The starting design is a nanobody against the transcriptional regulator MraZ, and it has no reliable predicted way of sitting on its target. All structures and outcomes here come from computation, with predicted complexes judged at their interface, and none is measured. Residues are numbered sequentially along each chain, not by an antibody scheme.

Target: MERFLGRHPKKIDAKGRVSIPAPFRAVLAHDGFEGLFCVRALWEPAVEAGGNALIAQIDAAVSGYDGFSPEHLHLAATLMGAGDTLSIDGEGRIVVPDWIREAAGITDEIVFVGLGQKFQFWAPEAFKAFEAKARAAAAELLARGREVRT

Starting nanobody: QVQLQESGGGLVQAGGSLRLSCTVSGRLSFFSYLGWFRQAAGKGREFVAAMRVILGTTYHTDSVKGRFTISKDSAKNTMYLQMNSLKPEDTAVYYCAHRIPGVNIDSPSRYINWGQGTQVTVSS

Predicted starting complex, target first:
Amino acid sequence: MERFLGRHPKKIDAKGRVSIPAPFRAVLAHDGFEGLFCVRALWEPAVEAGGNALIAQIDAAVSGYDGFSPEHLHLAATLMGAGDTLSIDGEGRIVVPDWIREAAGITDEIVFVGLGQKFQFWAPEAFKAFEAKARAAAAELLARGREVRT
Amino acid sequence: QVQLQESGGGLVQAGGSLRLSCTVSGRLSFFSYLGWFRQAAGKGREFVAAMRVILGTTYHTDSVKGRFTISKDSAKNTMYLQMNSLKPEDTAVYYCAHRIPGVNIDSPSRYINWGQGTQVTVSS
């Protein structure tokens, strides 16, 4: 029921920490996952984040594997970086590790982008570029759908 | 669901070795951890070791570091705990356990599936 929604810019502090937006912390509390699960996004210069719902989504996407399967080790190492769980402190902050900064091109600010059952970390300029691409792709799909209808 | 079964426990003299096995049935999450805990008489469950099943990263409590090695055999769906240089203080019921990803890998309350346990007794 609870969903990650909206766009929430947050500054990274001098100690390398960032506050998770309060609405997103509420969704995480309802989800029941302790901490914040993070994994490199496959198709975007971003990091995917969430809890139990995100983990379940990934497990479903790679279904047909056994957790002991060596084929999934290659997939994880190549495509997803195998995920990591971050501790959330008593004030709702996480320490932003270097691999997240590298993966998303993050320097001093994160845009938290809600996607329903998960959210993403974006650098502000990268997200602006992504939005422009997404709008162009949506416009093309709508034009193709209109053409097919006739 | 995930079910776990330990074997390989027994009686051994101090300085000896045992290898424990944990056979896993059911579907594990891509990011699953498997762990070993032990419980001495009258005490709570103590973390011994864990591994990230897919990546193979291992974790050990300080008191067993260098003596115990956690490993797996994917063809047999089995995790192992090789226990060397055993001491009487290692006497306990040993449990294997499964969890999804999260913080506090050494906390037994975070593990959701448990085996029945296998007794290890180290005589002096």

The first variant combines Leu55Phe in the nanobody's CDR2 with Val103Leu in CDR3, neither position having dependable contacts to begin with. Do these edits reduce predicted binding? No, they greatly increase it, and this becomes the working design. Phe55 rests against the target's Ala76, Gly81 and Ala82, and Leu103 against its Glu34, Thr85 and Ser87. The larger hydrophobic side chains may anchor both loops, though neither edit is tested alone.

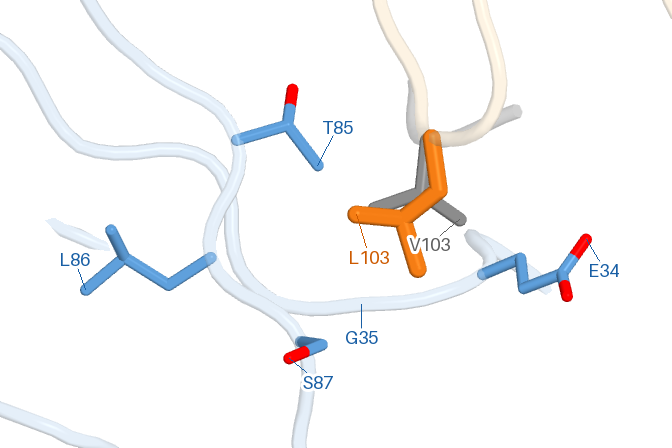
Val103Leu near the target's Glu34, Thr85 and Ser87, with the old side chain gray, the new one orange and target residues blue. The close-ups each come from a single predicted structure, whose polar contacts are dashed; the text counts only contacts that most of the models share.

Leu28 in CDR1 touches the target's Phe68, and Ile54 in CDR2 touches its Gly67 and Leu73. With Leu28Trp and Ile54Trp, does predicted binding go up, go down or stay flat? Down, by a lot. Both tryptophans reach the target's Gly67 and Phe68, but the nanobody's Phe30 loses the target's Met80. Their bulk may disturb packing nearby.

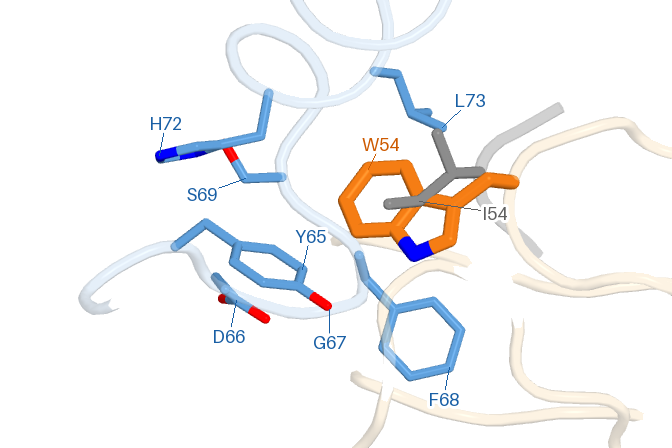
Ile54Trp near the target's Gly67, Phe68 and Leu73.

Next come Phe30Val, Phe31Asn and Ile54His. Phe30 lies against the target's Val62, His72, Ala76 and Met80, Phe31 against its Phe37, Val39 and Ile58, and Ile54 against its Gly67 and Leu73. Is this a predicted upgrade on the working design? No, it is a large downgrade. The pose shifts: Val30 keeps a backbone hydrogen bond to the target's Asp59 but loses much of the packing, Asn31 bonds to the target backbone at Gly81 and Gly83, and His54 makes only glancing contact. The new polar bonds probably cannot repay the lost hydrophobic contact.

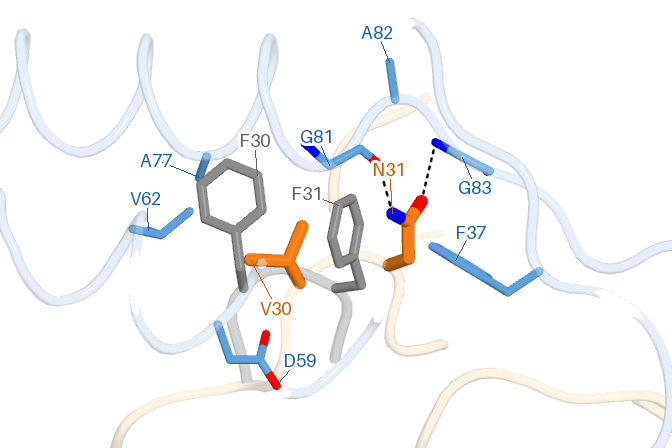
Phe30Val and Phe31Asn near the target's Phe37, Asp59, Val62 and Gly81.

Phe31Leu and Leu103Ile alter the side chains that meet, respectively, the target's Phe37, Val39 and Ile58 and its Glu34, Thr85 and Ser87. Which way does predicted affinity move? Sharply downward, and no reliable pose remains. Both edits preserve hydrophobicity, so size or shape probably matters at one or both sites.

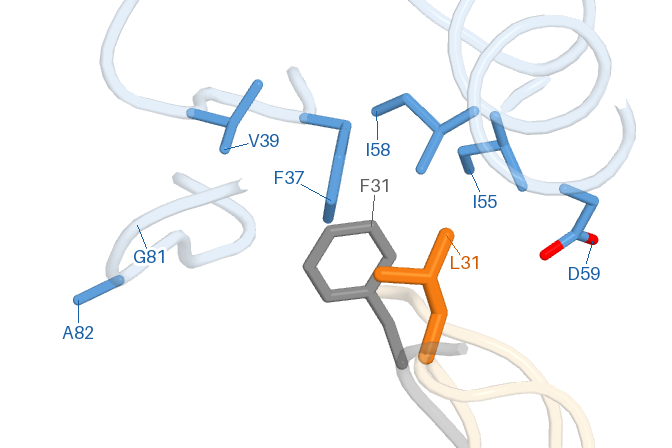
Phe31Leu near the target's Phe37, Val39 and Ile58.

Consider Ser29Arg, Arg52Gly and Phe55Leu. Ser29 hydrogen-bonds to the target's Asp59, Arg52 bonds to its backbone at Ala82 and Gly83, and Phe55 covers its Ala76, Gly81 and Ala82. Do the edits reduce modelled binding? Yes, they reduce it. Arg29 forms a salt bridge with the target's Asp59, but Gly52 has no lasting contact and Leu55 keeps only Ala82. The CDR2 losses seem to outweigh the new charge pair.

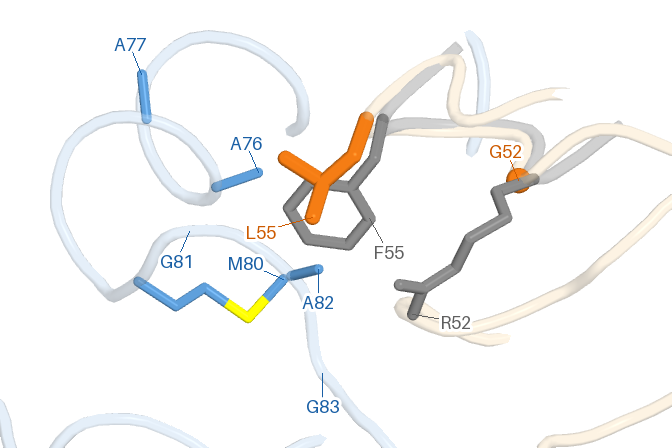
Phe55Leu and Arg52Gly near the target's Ala76, Gly81, Ala82 and Gly83.

Leu28 touches the target's Phe68, while Arg110 in CDR3 forms a salt bridge with its Glu34. Up, down or flat: what is predicted for Leu28Pro with Arg110Leu? Far down, with no trustworthy pose. Leucine cannot make the salt bridge and proline restricts the backbone, so either could be responsible.

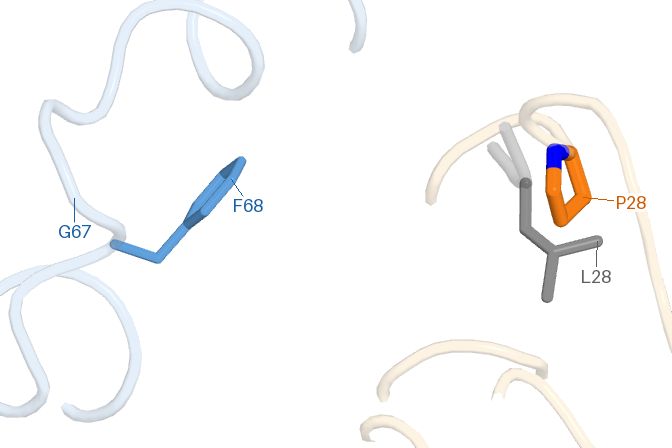
Leu28Pro near the target's Gly67 and Phe68.

Arg27Phe changes a CDR1 residue that only brushes the target's Ser63, Gly64 and Tyr65, and Arg110Val changes the partner of its Glu34. Is the pair an upgrade in predicted binding? No, it is a steep downgrade, and the pose becomes uncertain. Losing the charge at 110 is common to this variant and the previous one, which suggests a cause without isolating it.

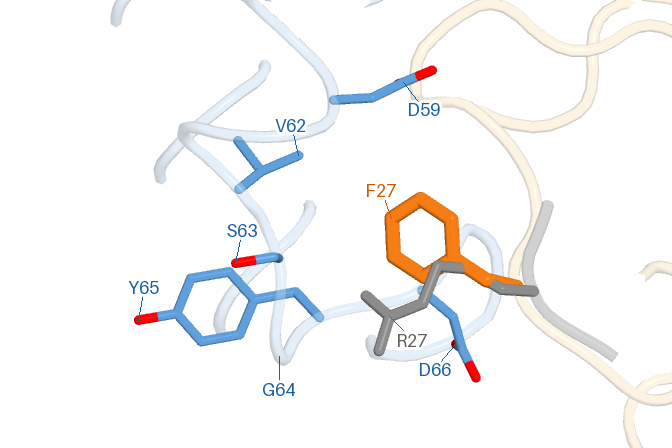
Arg27Phe near the target's Ser63, Gly64 and Tyr65.

Leu103Glu, on its own, replaces the leucine lying against the target's Glu34, Thr85 and Ser87. In which direction does affinity shift? Downward, by prediction. Glu103 loses the target's Thr85 and brings a negative charge close to its Glu34. Repulsion is the likely cost, and a new hydrogen bond from the nanobody's Asn104 to that glutamate does not make up for it.

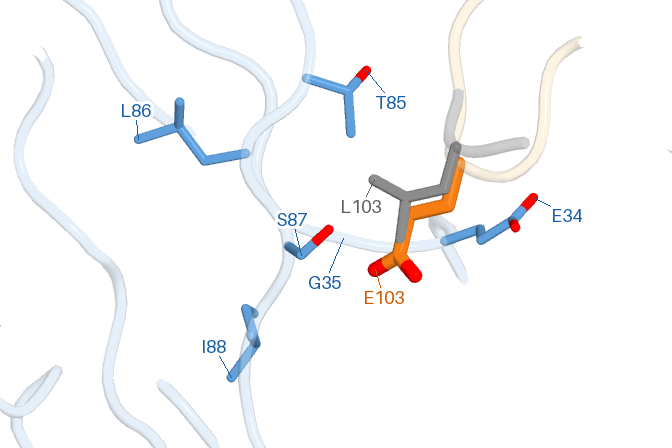
Leu103Glu near the target's Glu34, Gly35, Thr85 and Ser87.

Ser29Asn swaps the serine that hydrogen-bonds to the target's Asp59. Does it reduce predicted binding? No, it increases it, and the edit joins the working design. Asn29 nestles against the target's Asp59, and the nanobody's Arg27 gains a salt bridge to the same aspartate. The benefit may come partly through this neighbor.

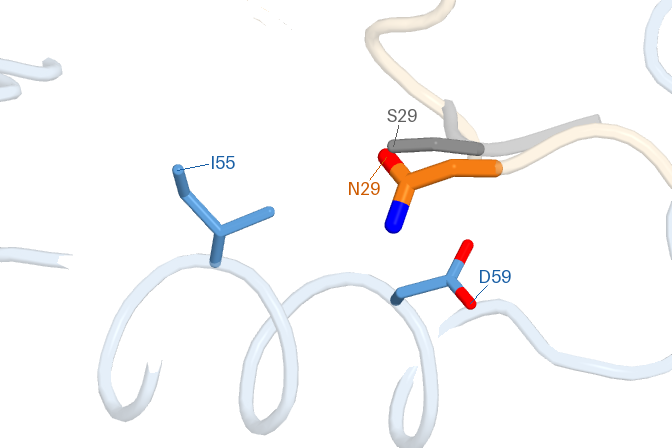
Ser29Asn near the target's Ile55 and Asp59.

Phe31 now sits against the target's Phe37 and Ile58, while the nanobody's Leu34 just grazes its Phe68. Do Phe31Asp and Leu34Val send computed binding up, down or nowhere? Well down. Asp31 scarcely reaches the target's Phe37, and Val34 has no stable contact. The nanobody's Phe30 moves toward that phenylalanine, and Arg27 loses its salt bridge. A charge probably suits this hydrophobic patch poorly.

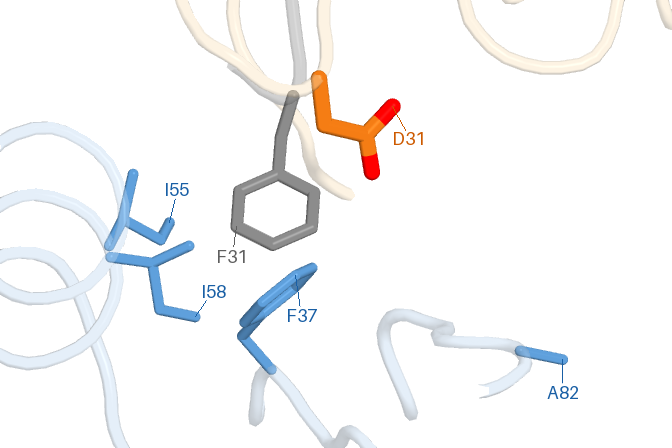
Phe31Asp near the target's Phe37, Ile55 and Ile58.

Phe55Gln replaces the ring on the target's Ala76, Gly81 and Ala82, and Gly102Phe adds one in CDR3, where glycine skims its Phe33 and Thr85. Is this an upgrade in the model? No, it is a major downgrade, without a dependable pose. Glutamine may cover the nonpolar surface poorly, or position 102 may lack room for a ring.

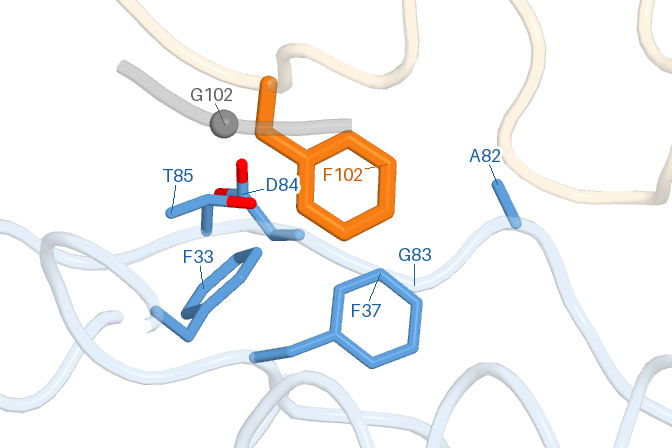
Gly102Phe, laid onto the earlier design's pose, near the target's Phe33 and Thr85.

Leu28 touches the target's Phe68, and Asn29 its Asp59. Which way do Leu28Trp and Asn29Lys push predicted affinity? Strongly downward, and the nanobody has no settled placement. Lysine might be expected to suit an aspartate, but neither long, positive side chain tried at 29 has appeared in an improved variant. Tryptophan at 28 has also fared poorly before, so the cause stays open.

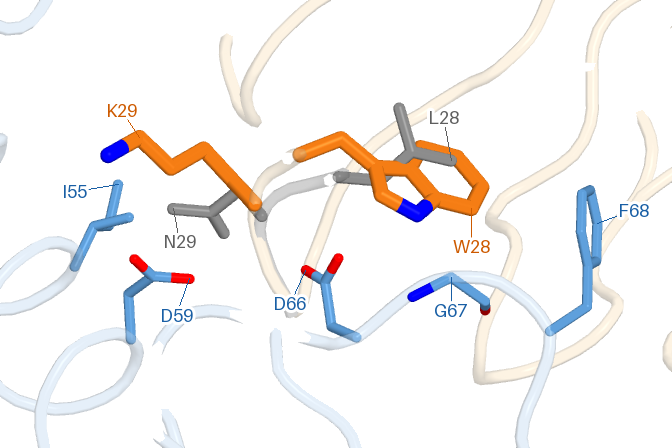
Leu28Trp and Asn29Lys near the target's Asp59, Gly67 and Phe68.

Now take Ile54Phe, Pro101Val and Arg110Lys. Ile54 meets the target's Gly67 and Leu73, Pro101 in CDR3 meets its Phe37 and Ile55, and Arg110 pairs with its Glu34. Do these edits reduce expected binding? No, they increase it, and all are carried forward. Val101 and Lys110 keep their predecessors' partners, Phe54 only lightly touches the target's Phe68 and Leu73, and the nanobody's Phe30 gains the target's Ile58. The hydrophobic patch may fit more snugly, but no single edit can be credited.

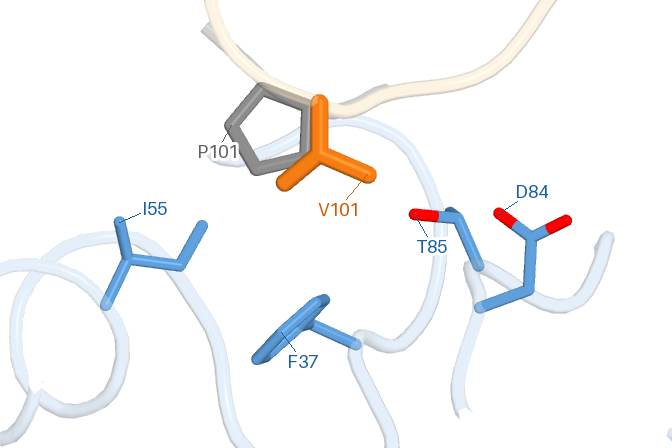
Pro101Val near the target's Phe37 and Ile55.

Ile100 in CDR3 makes only faint contact with the target's Ile55. With Ile100Phe, is predicted binding up, down or flat? Down, heavily. Phe100 finds no consistent partner. The contacts do not explain so large a drop, though the ring might distort the loop.

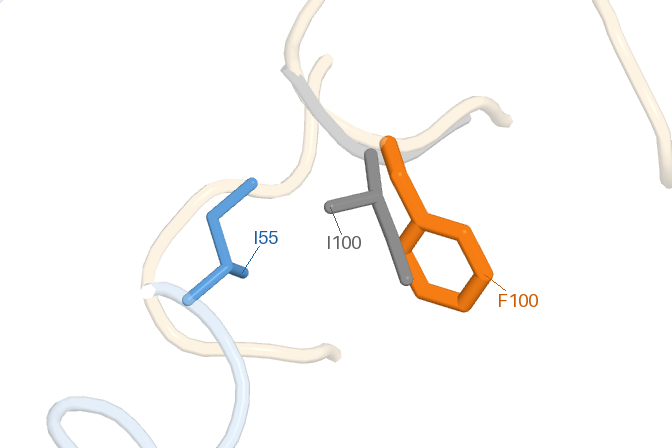
Ile100Phe near the target's Ile55.

Another variant makes Asn29Gly, Tyr33Met and Gly102Ser. Asn29 hydrogen-bonds to the target's Asp59, Tyr33 in CDR1 has no regular target contact, and Gly102 skims the target's Phe33 and Thr85. Is it a predicted upgrade? No, it is a large downgrade, and the pose is no longer reliable. Glycine cannot supply the side-chain bond at 29, and the other edits may change the loops' shapes.

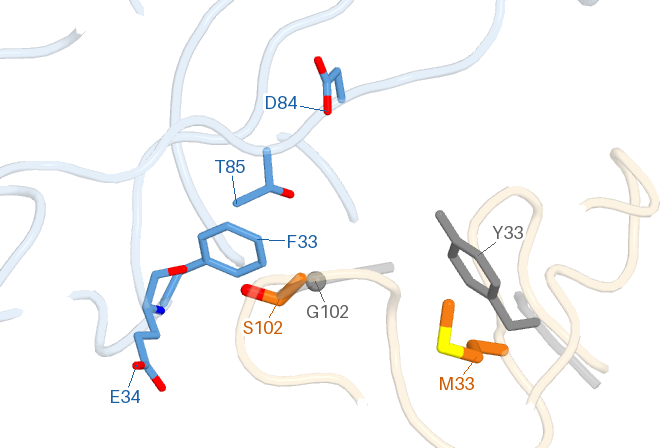
Gly102Ser and Tyr33Met near the target's Phe33, Glu34 and Thr85.

Arg52Lys alters the side chain that hydrogen-bonds to the target backbone at Gly83. In which direction does predicted affinity move? Neither; it is about the same, and the working design keeps arginine. Lys52 makes the same bond, so either long, positive donor seems to serve.

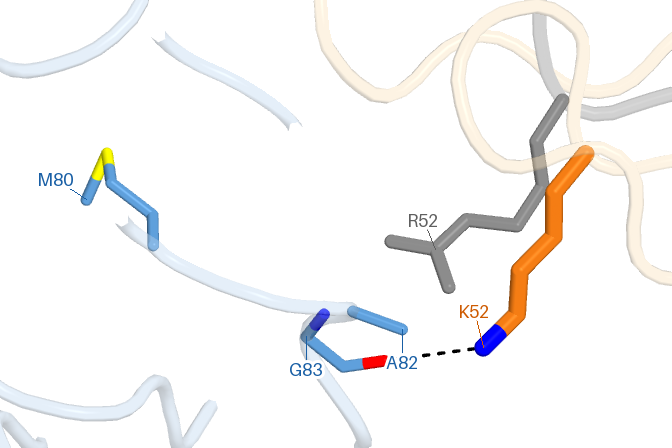
Arg52Lys near the target's Ala82 and Gly83.

The best design overall carries Ser29Asn, Ile54Phe, Leu55Phe, Pro101Val, Val103Leu and Arg110Lys. It has a confidently modelled interface and is predicted to bind far better than the start.

Final nanobody: QVQLQESGGGLVQAGGSLRLSCTVSGRLNFFSYLGWFRQAAGKGREFVAAMRVFFGTTYHTDSVKGRFTISKDSAKNTMYLQMNSLKPEDTAVYYCAHRIVGLNIDSPSKYINWGQGTQVTVSS

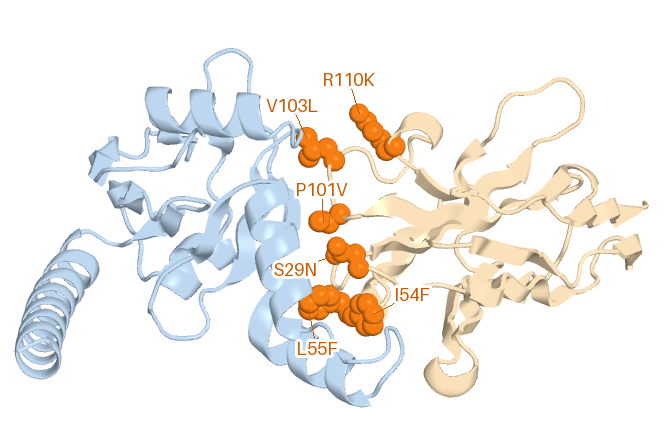
The whole final complex, with the target pale blue, the nanobody pale orange and side chains that differ from the start as orange spheres.

Against MraZ, the predictions favor a hydrophobic center with polar contacts around it. The nanobody's Phe30, Phe31, Phe55 and Val101 cover the target's strand residue Phe37 and helical Ile55, Ile58, Val62, Ala76 and Met80, with aromatic rings apparently preferred at 30, 31 and 55. The target's Asp59 is well served by Asn29, Arg27 and the backbone of Phe30, and its Gly83 backbone by arginine or lysine at 52. Its Glu34 suits a positive side chain at 110, with leucine at 103 lying alongside and reaching the target's Thr85 and Ser87.

The clearest things to avoid, each tested alone, are glutamate at 103 and phenylalanine at 100. With less certainty, because the edits came in combination, the predictions also disfavor shrinking the central aromatics or making them polar, removing the charge at 110, putting tryptophan or proline at 28, and replacing Gly102.